Our starting design is a 74-residue minibinder whose three helices meet a largely helical patch on a periplasmic protein from Planctomycetota. Every structure and binding outcome here is computed, not measured.

Target sequence: MPLFDATLAERVGSAIQTNPYLSGRTLRFEAHEGRITLNGVVASYFQKQMAQEVLKRVEGVEQIENQLEVSWC

Starting design: SKSFAELEREMRELMRRSYPYLLEYLGGSEREVESVFRYFYDALRANEGEKRERVLADFTMFVAMAIAAVEAAR

Predicted starting complex, target first:
Amino acid sequence: MPLFDATLAERVGSAIQTNPYLSGRTLRFEAHEGRITLNGVVASYFQKQMAQEVLKRVEGVEQIENQLEVSWC
Amino acid sequence: SKSFAELEREMRELMRRSYPYLLEYLGGSEREVESVFRYFYDALRANEGEKRERVLADFTMFVAMAIAAVEAAR
């Protein structure tokens, strides 16, 4: 039962929280079956792409809709 | 201030030099490597002035992270 006790949303949240390149950012996401939608503001194109790469590696993620905005300020 | 052509040339050169690392970092998928490059390239074209240099720096950071991750796993 261990894998079935973990929700996709909990796994995604943990992956974001533990990534050193994304720490200190408040990213919002919605998880609907295997689809993740990312929202929020990041400071660089690096961080936006890093969020994509982090979530691609999470078990159960099949598709990512990356709606993060890059703000130069 | 560097021109778009100079920045594009630098970005493509970095891509060429780092390709084996990017390929390994992205699980051996040439399609994913090309997709990541296109993402940063499109960002380069979509921005102007000093922001283009920022985009190149962001790509450089991604490459540096990929190299570090690959080297740590070896």

The binder's Y39, F40 and A43 on helix 2, N47 in the following loop, and V55 and D58 on helix 3 surround target Y45. Further along helix 3, M61, F62 and M65 gather around target F46. At the edges, binder K51 meets target W72, binder E32 pairs with target K56, and binder Y25 lies against target R57. This design is our first reference.

Do N47I and D58Q together raise, lower or preserve predicted binding? They lower it sharply. In the reference, binder N47 hydrogen-bonds to target Y45 and touches W72, while binder D58 bonds to the backbone of Y45. The candidate has no reliable placement on the target, and either lost bond could be responsible.

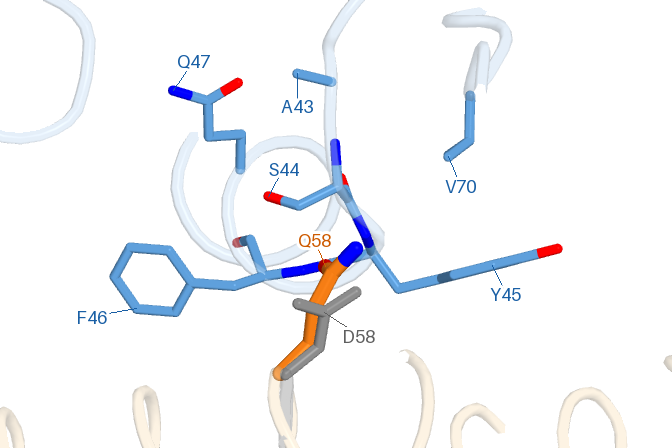
Binder D58Q is overlaid on the reference pose near target S44, Y45 and F46, with the old side chain gray, the new one orange and target residues blue. Throughout, dashed lines are the polar contacts of just the one model drawn; the text goes by what most predictions agree on, which may be fewer bonds.

With Y25A and D58S, is modelled binding stronger or weaker? Much weaker, with no dependable bound arrangement. Alanine removes the helix 1 ring that rests on target R57, and serine may be too short to replace aspartate beside target S44, Y45 and F46.

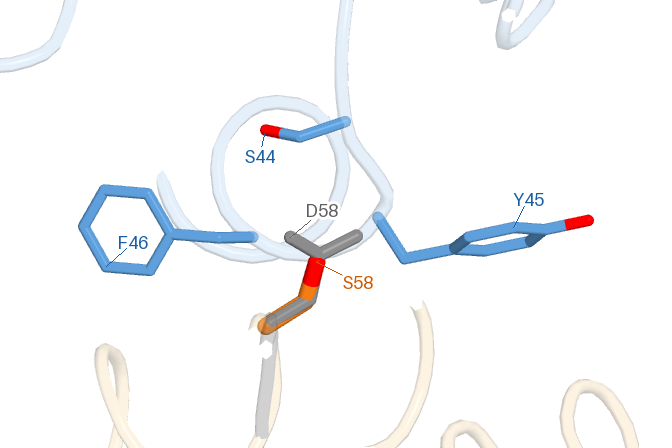
Binder D58S is overlaid beside target S44, Y45 and F46.

Is F40L expected to increase affinity? No, a large decrease is expected. Binder F40 lies against target Y45, F46 and Q49, and with leucine no convincing complex emerges. Leucine is still hydrophobic, so this lone mutation suggests that the size and flat face of the ring matter.

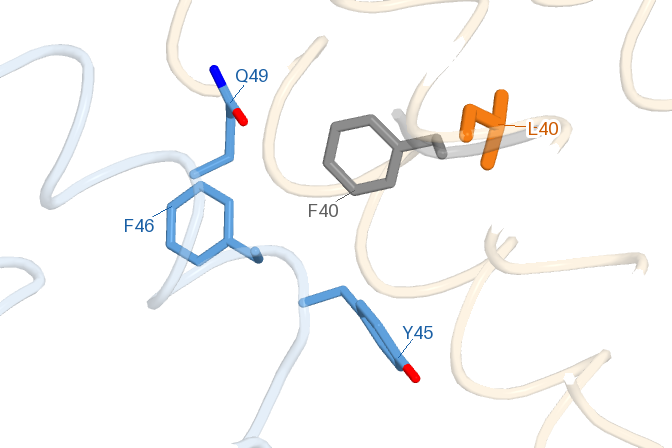
Binder F40L is overlaid among target Y45, F46 and Q49.

What do D58Y and M65V do to predicted binding? They lower it greatly, leaving the docking uncertain. Tyrosine puts a bulky ring where aspartate meets the target backbone, and valine shortens a side chain that reaches target Y21, F46 and M50. Either could unseat helix 3.

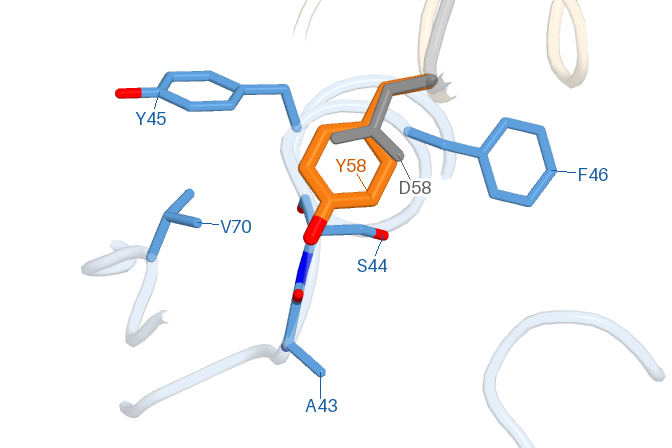
Binder D58Y is overlaid near target S44, Y45, F46 and V70.

Stronger or weaker: which describes the prediction for E32L with A43G? Weaker, by far, and without a trustworthy pose. Leucine cannot keep the salt bridge to target K56. Glycine removes the methyl group touching target Y45 and may also loosen helix 2.

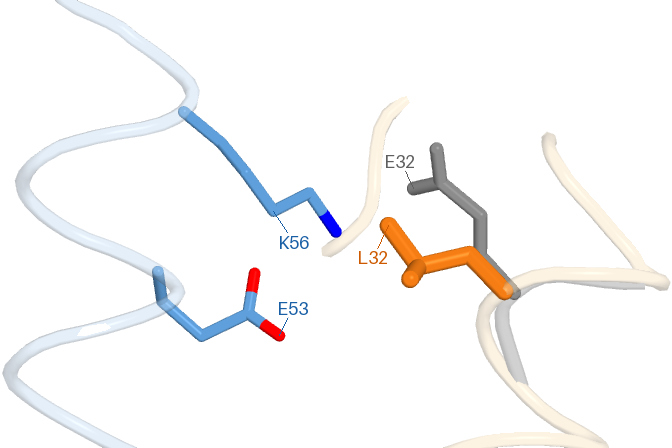
Binder E32L is overlaid next to target E53 and K56.

Should we expect higher affinity from D58F and M65F? No, we should expect a steep fall. Both original residues touch target F46, and rings might seem good company for it, yet the candidate finds no clear placement. Crowding is plausible, as is loss of the aspartate's hydrogen bond.

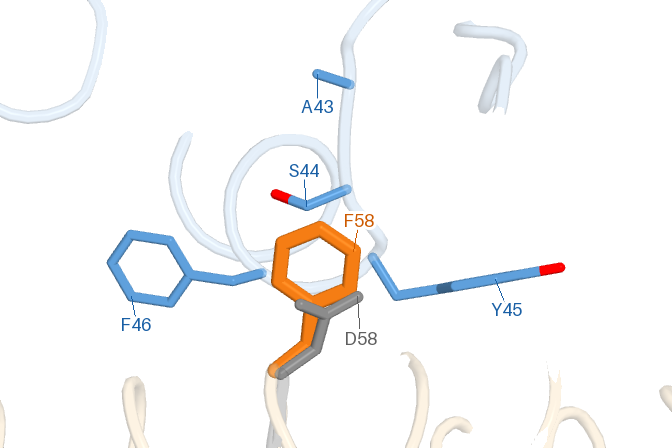
Binder D58F is overlaid against target S44, Y45 and F46.

Do R12L and E13R raise, lower or preserve computed binding? They lower it severely, and the pose becomes unreliable. Neither helix 1 residue has a steady contact with the target in the reference, so the contacts do not explain this result.

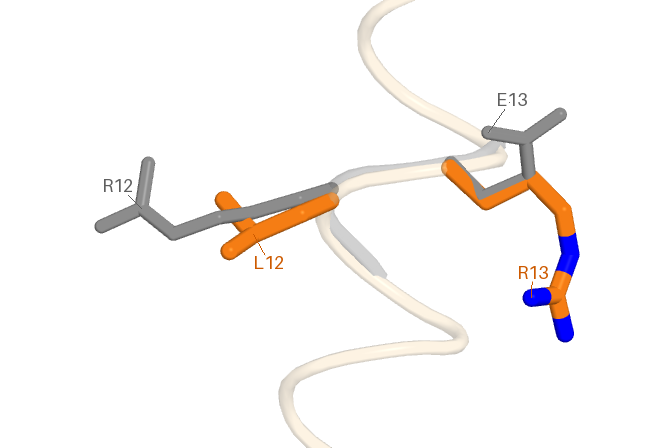
Binder R12L and E13R are overlaid, with no target residue near enough to draw.

Is a candidate carrying Y39V and R54V predicted to bind more strongly or more weakly? More weakly. Binder Y39 hydrogen-bonds to the backbone of target Y45 and lies along Y45, K48 and Q49, whereas valine only grazes Q49. Binder V54 sits more closely on target W72 than arginine does, and binder V36 settles against target Q49. However, binder N47 loses its bond to target Y45, and binder M65 leaves target Y21. The losses apparently outweigh the gains.

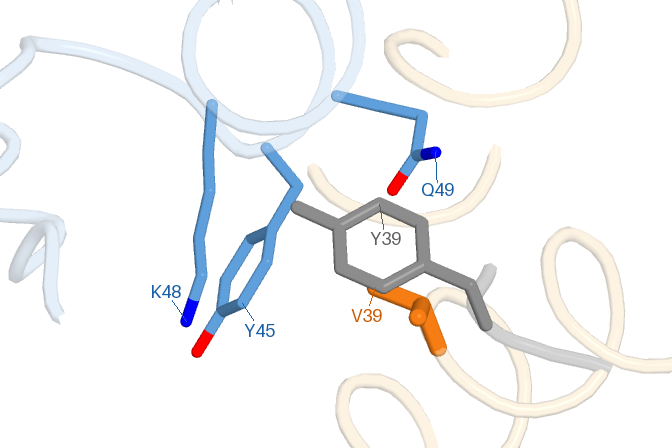
Binder Y39V is shown with target Y45, K48 and Q49.

Are K51M and D58Y expected to increase affinity? No, a large drop is expected, with no well-defined complex. Methionine might mimic the lysine's contact with target W72, so suspicion falls on the bulky replacement for D58, though this pair cannot prove it.

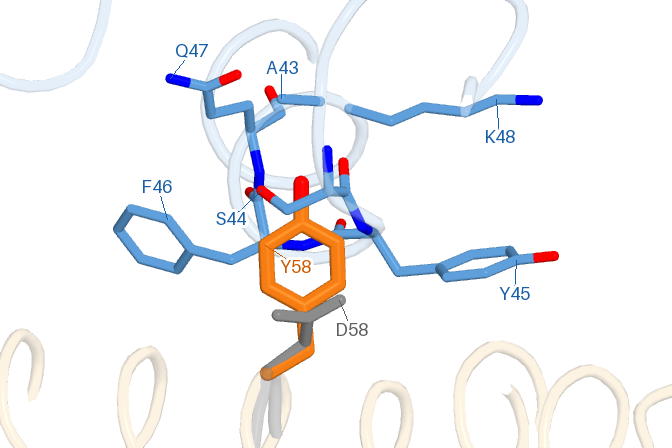
Binder D58Y is overlaid near target S44, Y45, F46 and K48.

What does D58L alone do to predicted binding? It lowers it drastically, and no reliable pose remains. Leucine is roughly the shape of aspartate but its side chain cannot hydrogen-bond to the backbone of target Y45. With no accompanying mutation, we can reasonably infer that this polar contact anchors the interface.

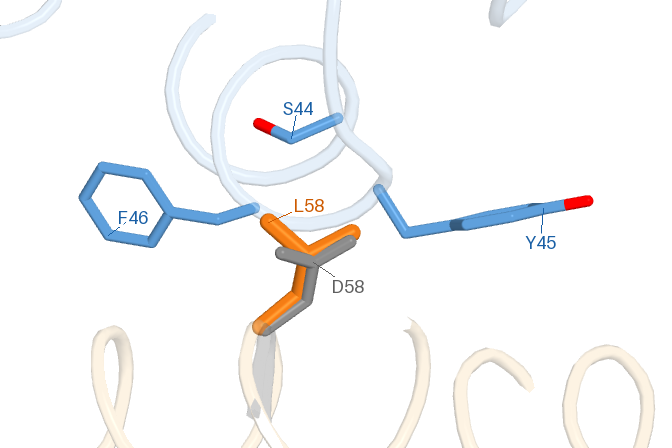
Binder D58L is overlaid beside target S44, Y45 and F46.

Does L26S make modelled binding stronger or weaker? Stronger. On helix 1, binder L26 only brushes target E53 and K56, and serine makes no lasting contact, so no new interaction explains the gain. Perhaps a polar residue simply suits this charged neighbourhood better. The L26S candidate becomes the reference.

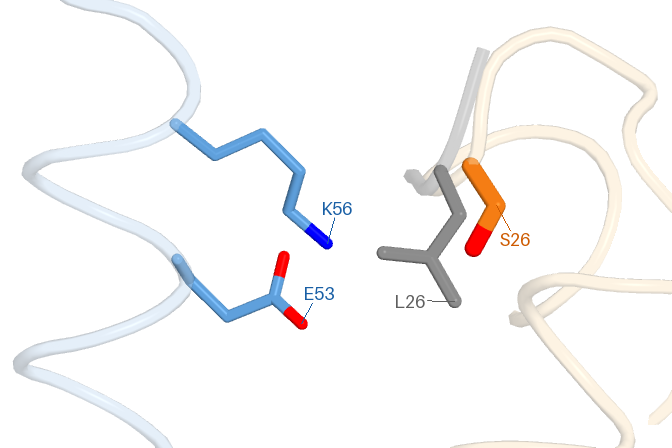
Binder L26S is shown near target E53 and K56.

Is adding V36T expected to increase affinity? No, essentially no change is expected. Valine and the similarly shaped threonine both skim target Q49 and E53 from helix 2, and the added hydroxyl gains no evident partner. The reference keeps V36.

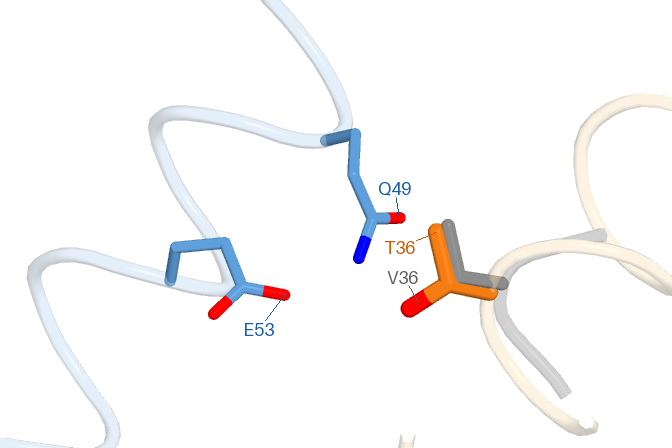
Binder V36T is shown with target Q49 and E53.

Do S26E and I67R raise, lower or preserve predicted binding? They raise it. Where serine has no steady partner, binder E26 forms a salt bridge with target K56, although it also approaches the like-charged target E53. Position 67 on helix 3 makes no steady target contact with either residue. The bridge is the visible explanation, but we cannot separate the mutations, and both enter the reference.

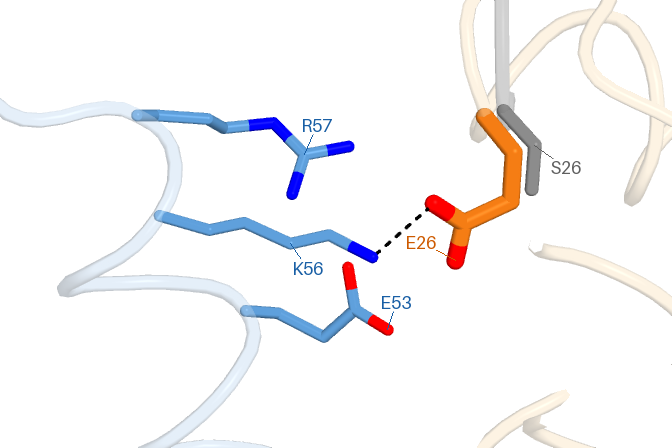
Binder S26E is shown with target E53, K56 and R57.

Which word fits computed binding after Y39F and A43E, stronger or weaker? Weaker. Phenylalanine keeps the contacts with target Y45, K48 and Q49 but loses the hydrogen bond, while glutamate still touches Y45, bringing bulk and charge. Elsewhere, binder F40 parts from target F46, and binder N47 and V55 from target W72. Either mutation might shift the fit.

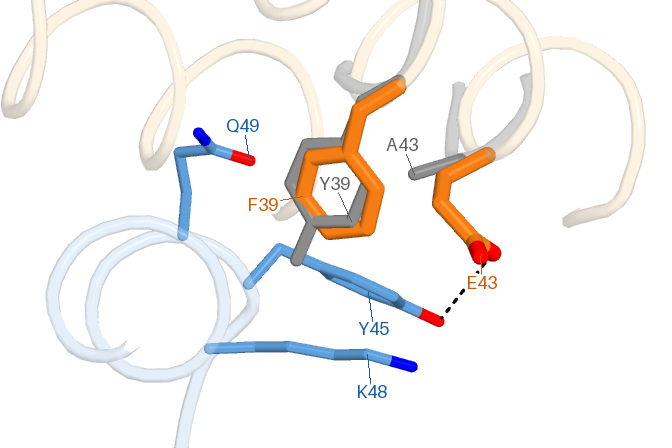
Binder Y39F and A43E are shown with target Y45, K48 and Q49.

Should R38Q with Y39N increase affinity? Yes, an increase is expected. Binder N39 gives up the tyrosine's packing and backbone bond for a hydrogen bond to target Q49, while position 38 has no steady target contact before or after. Binder V36 now rests on target Q49 and binder F62 reaches target M50, although binder F40 loses target F46. Set beside valine and phenylalanine, asparagine suggests that hydrogen bonding matters more than a ring at 39, though each comes with a second mutation. Both mutations are carried forward.

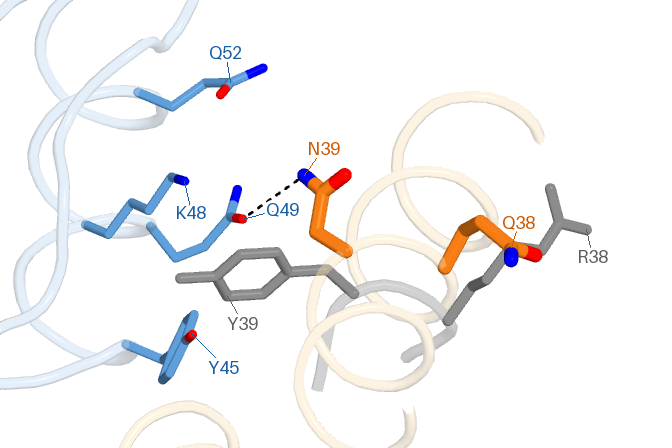
Binder Y39N and R38Q are shown with target Y45, K48, Q49 and Q52.

Do E32L and D58T raise, lower or preserve modelled binding? They lower it heavily, leaving no credible docking. Leucine removes one acidic partner of target K56, and threonine probably cannot reproduce the aspartate's hold on the backbone of target Y45. The reference stands.

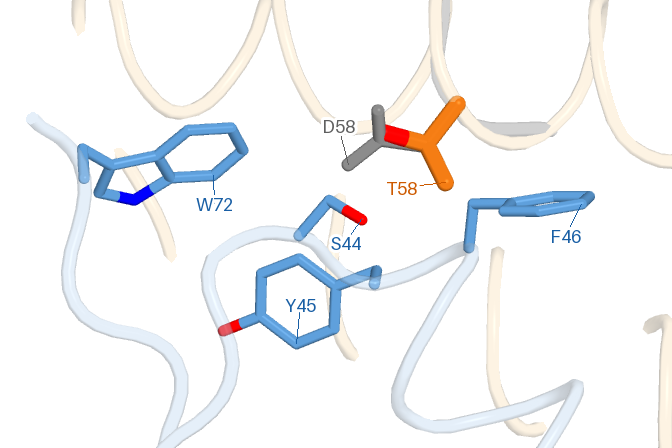
Binder D58T is overlaid near target S44, Y45, F46 and W72.

The best design overall therefore carries L26E, R38Q, Y39N and I67R. It has a confidently modelled interface and is predicted to bind far better than the start.

Final design: SKSFAELEREMRELMRRSYPYLLEYEGGSEREVESVFQNFYDALRANEGEKRERVLADFTMFVAMARAAVEAAR

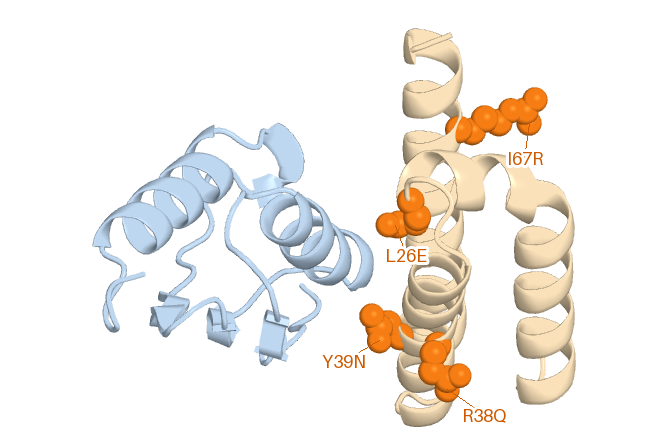
The final complex shows the target in pale blue and the binder in pale orange, with side chains that differ from the start as orange spheres.

So what does this target want from a binder? The predictions favor a close fit around target Y45 and F46, with the clearest evidence for aspartate at binder position 58, bonded to the target backbone, and phenylalanine at 40. Binder A43, V55, M61, F62 and M65 supply the surrounding hydrophobic surface, N47 adds a hydrogen bond, and Y25 covers target R57, though none is tested alone.

Around that core, the predictions favor a hydrogen-bonding side chain at binder 39 and a polar one at 26, with glutamates at 26 and 32 both pairing with target K56 in the best design. They disfavor replacing D58 or trimming F40 to leucine and, less certainly, putting nonpolar residues at 32 or 39. They also counsel care away from the interface, where changing binder R12 and E13 together is very costly.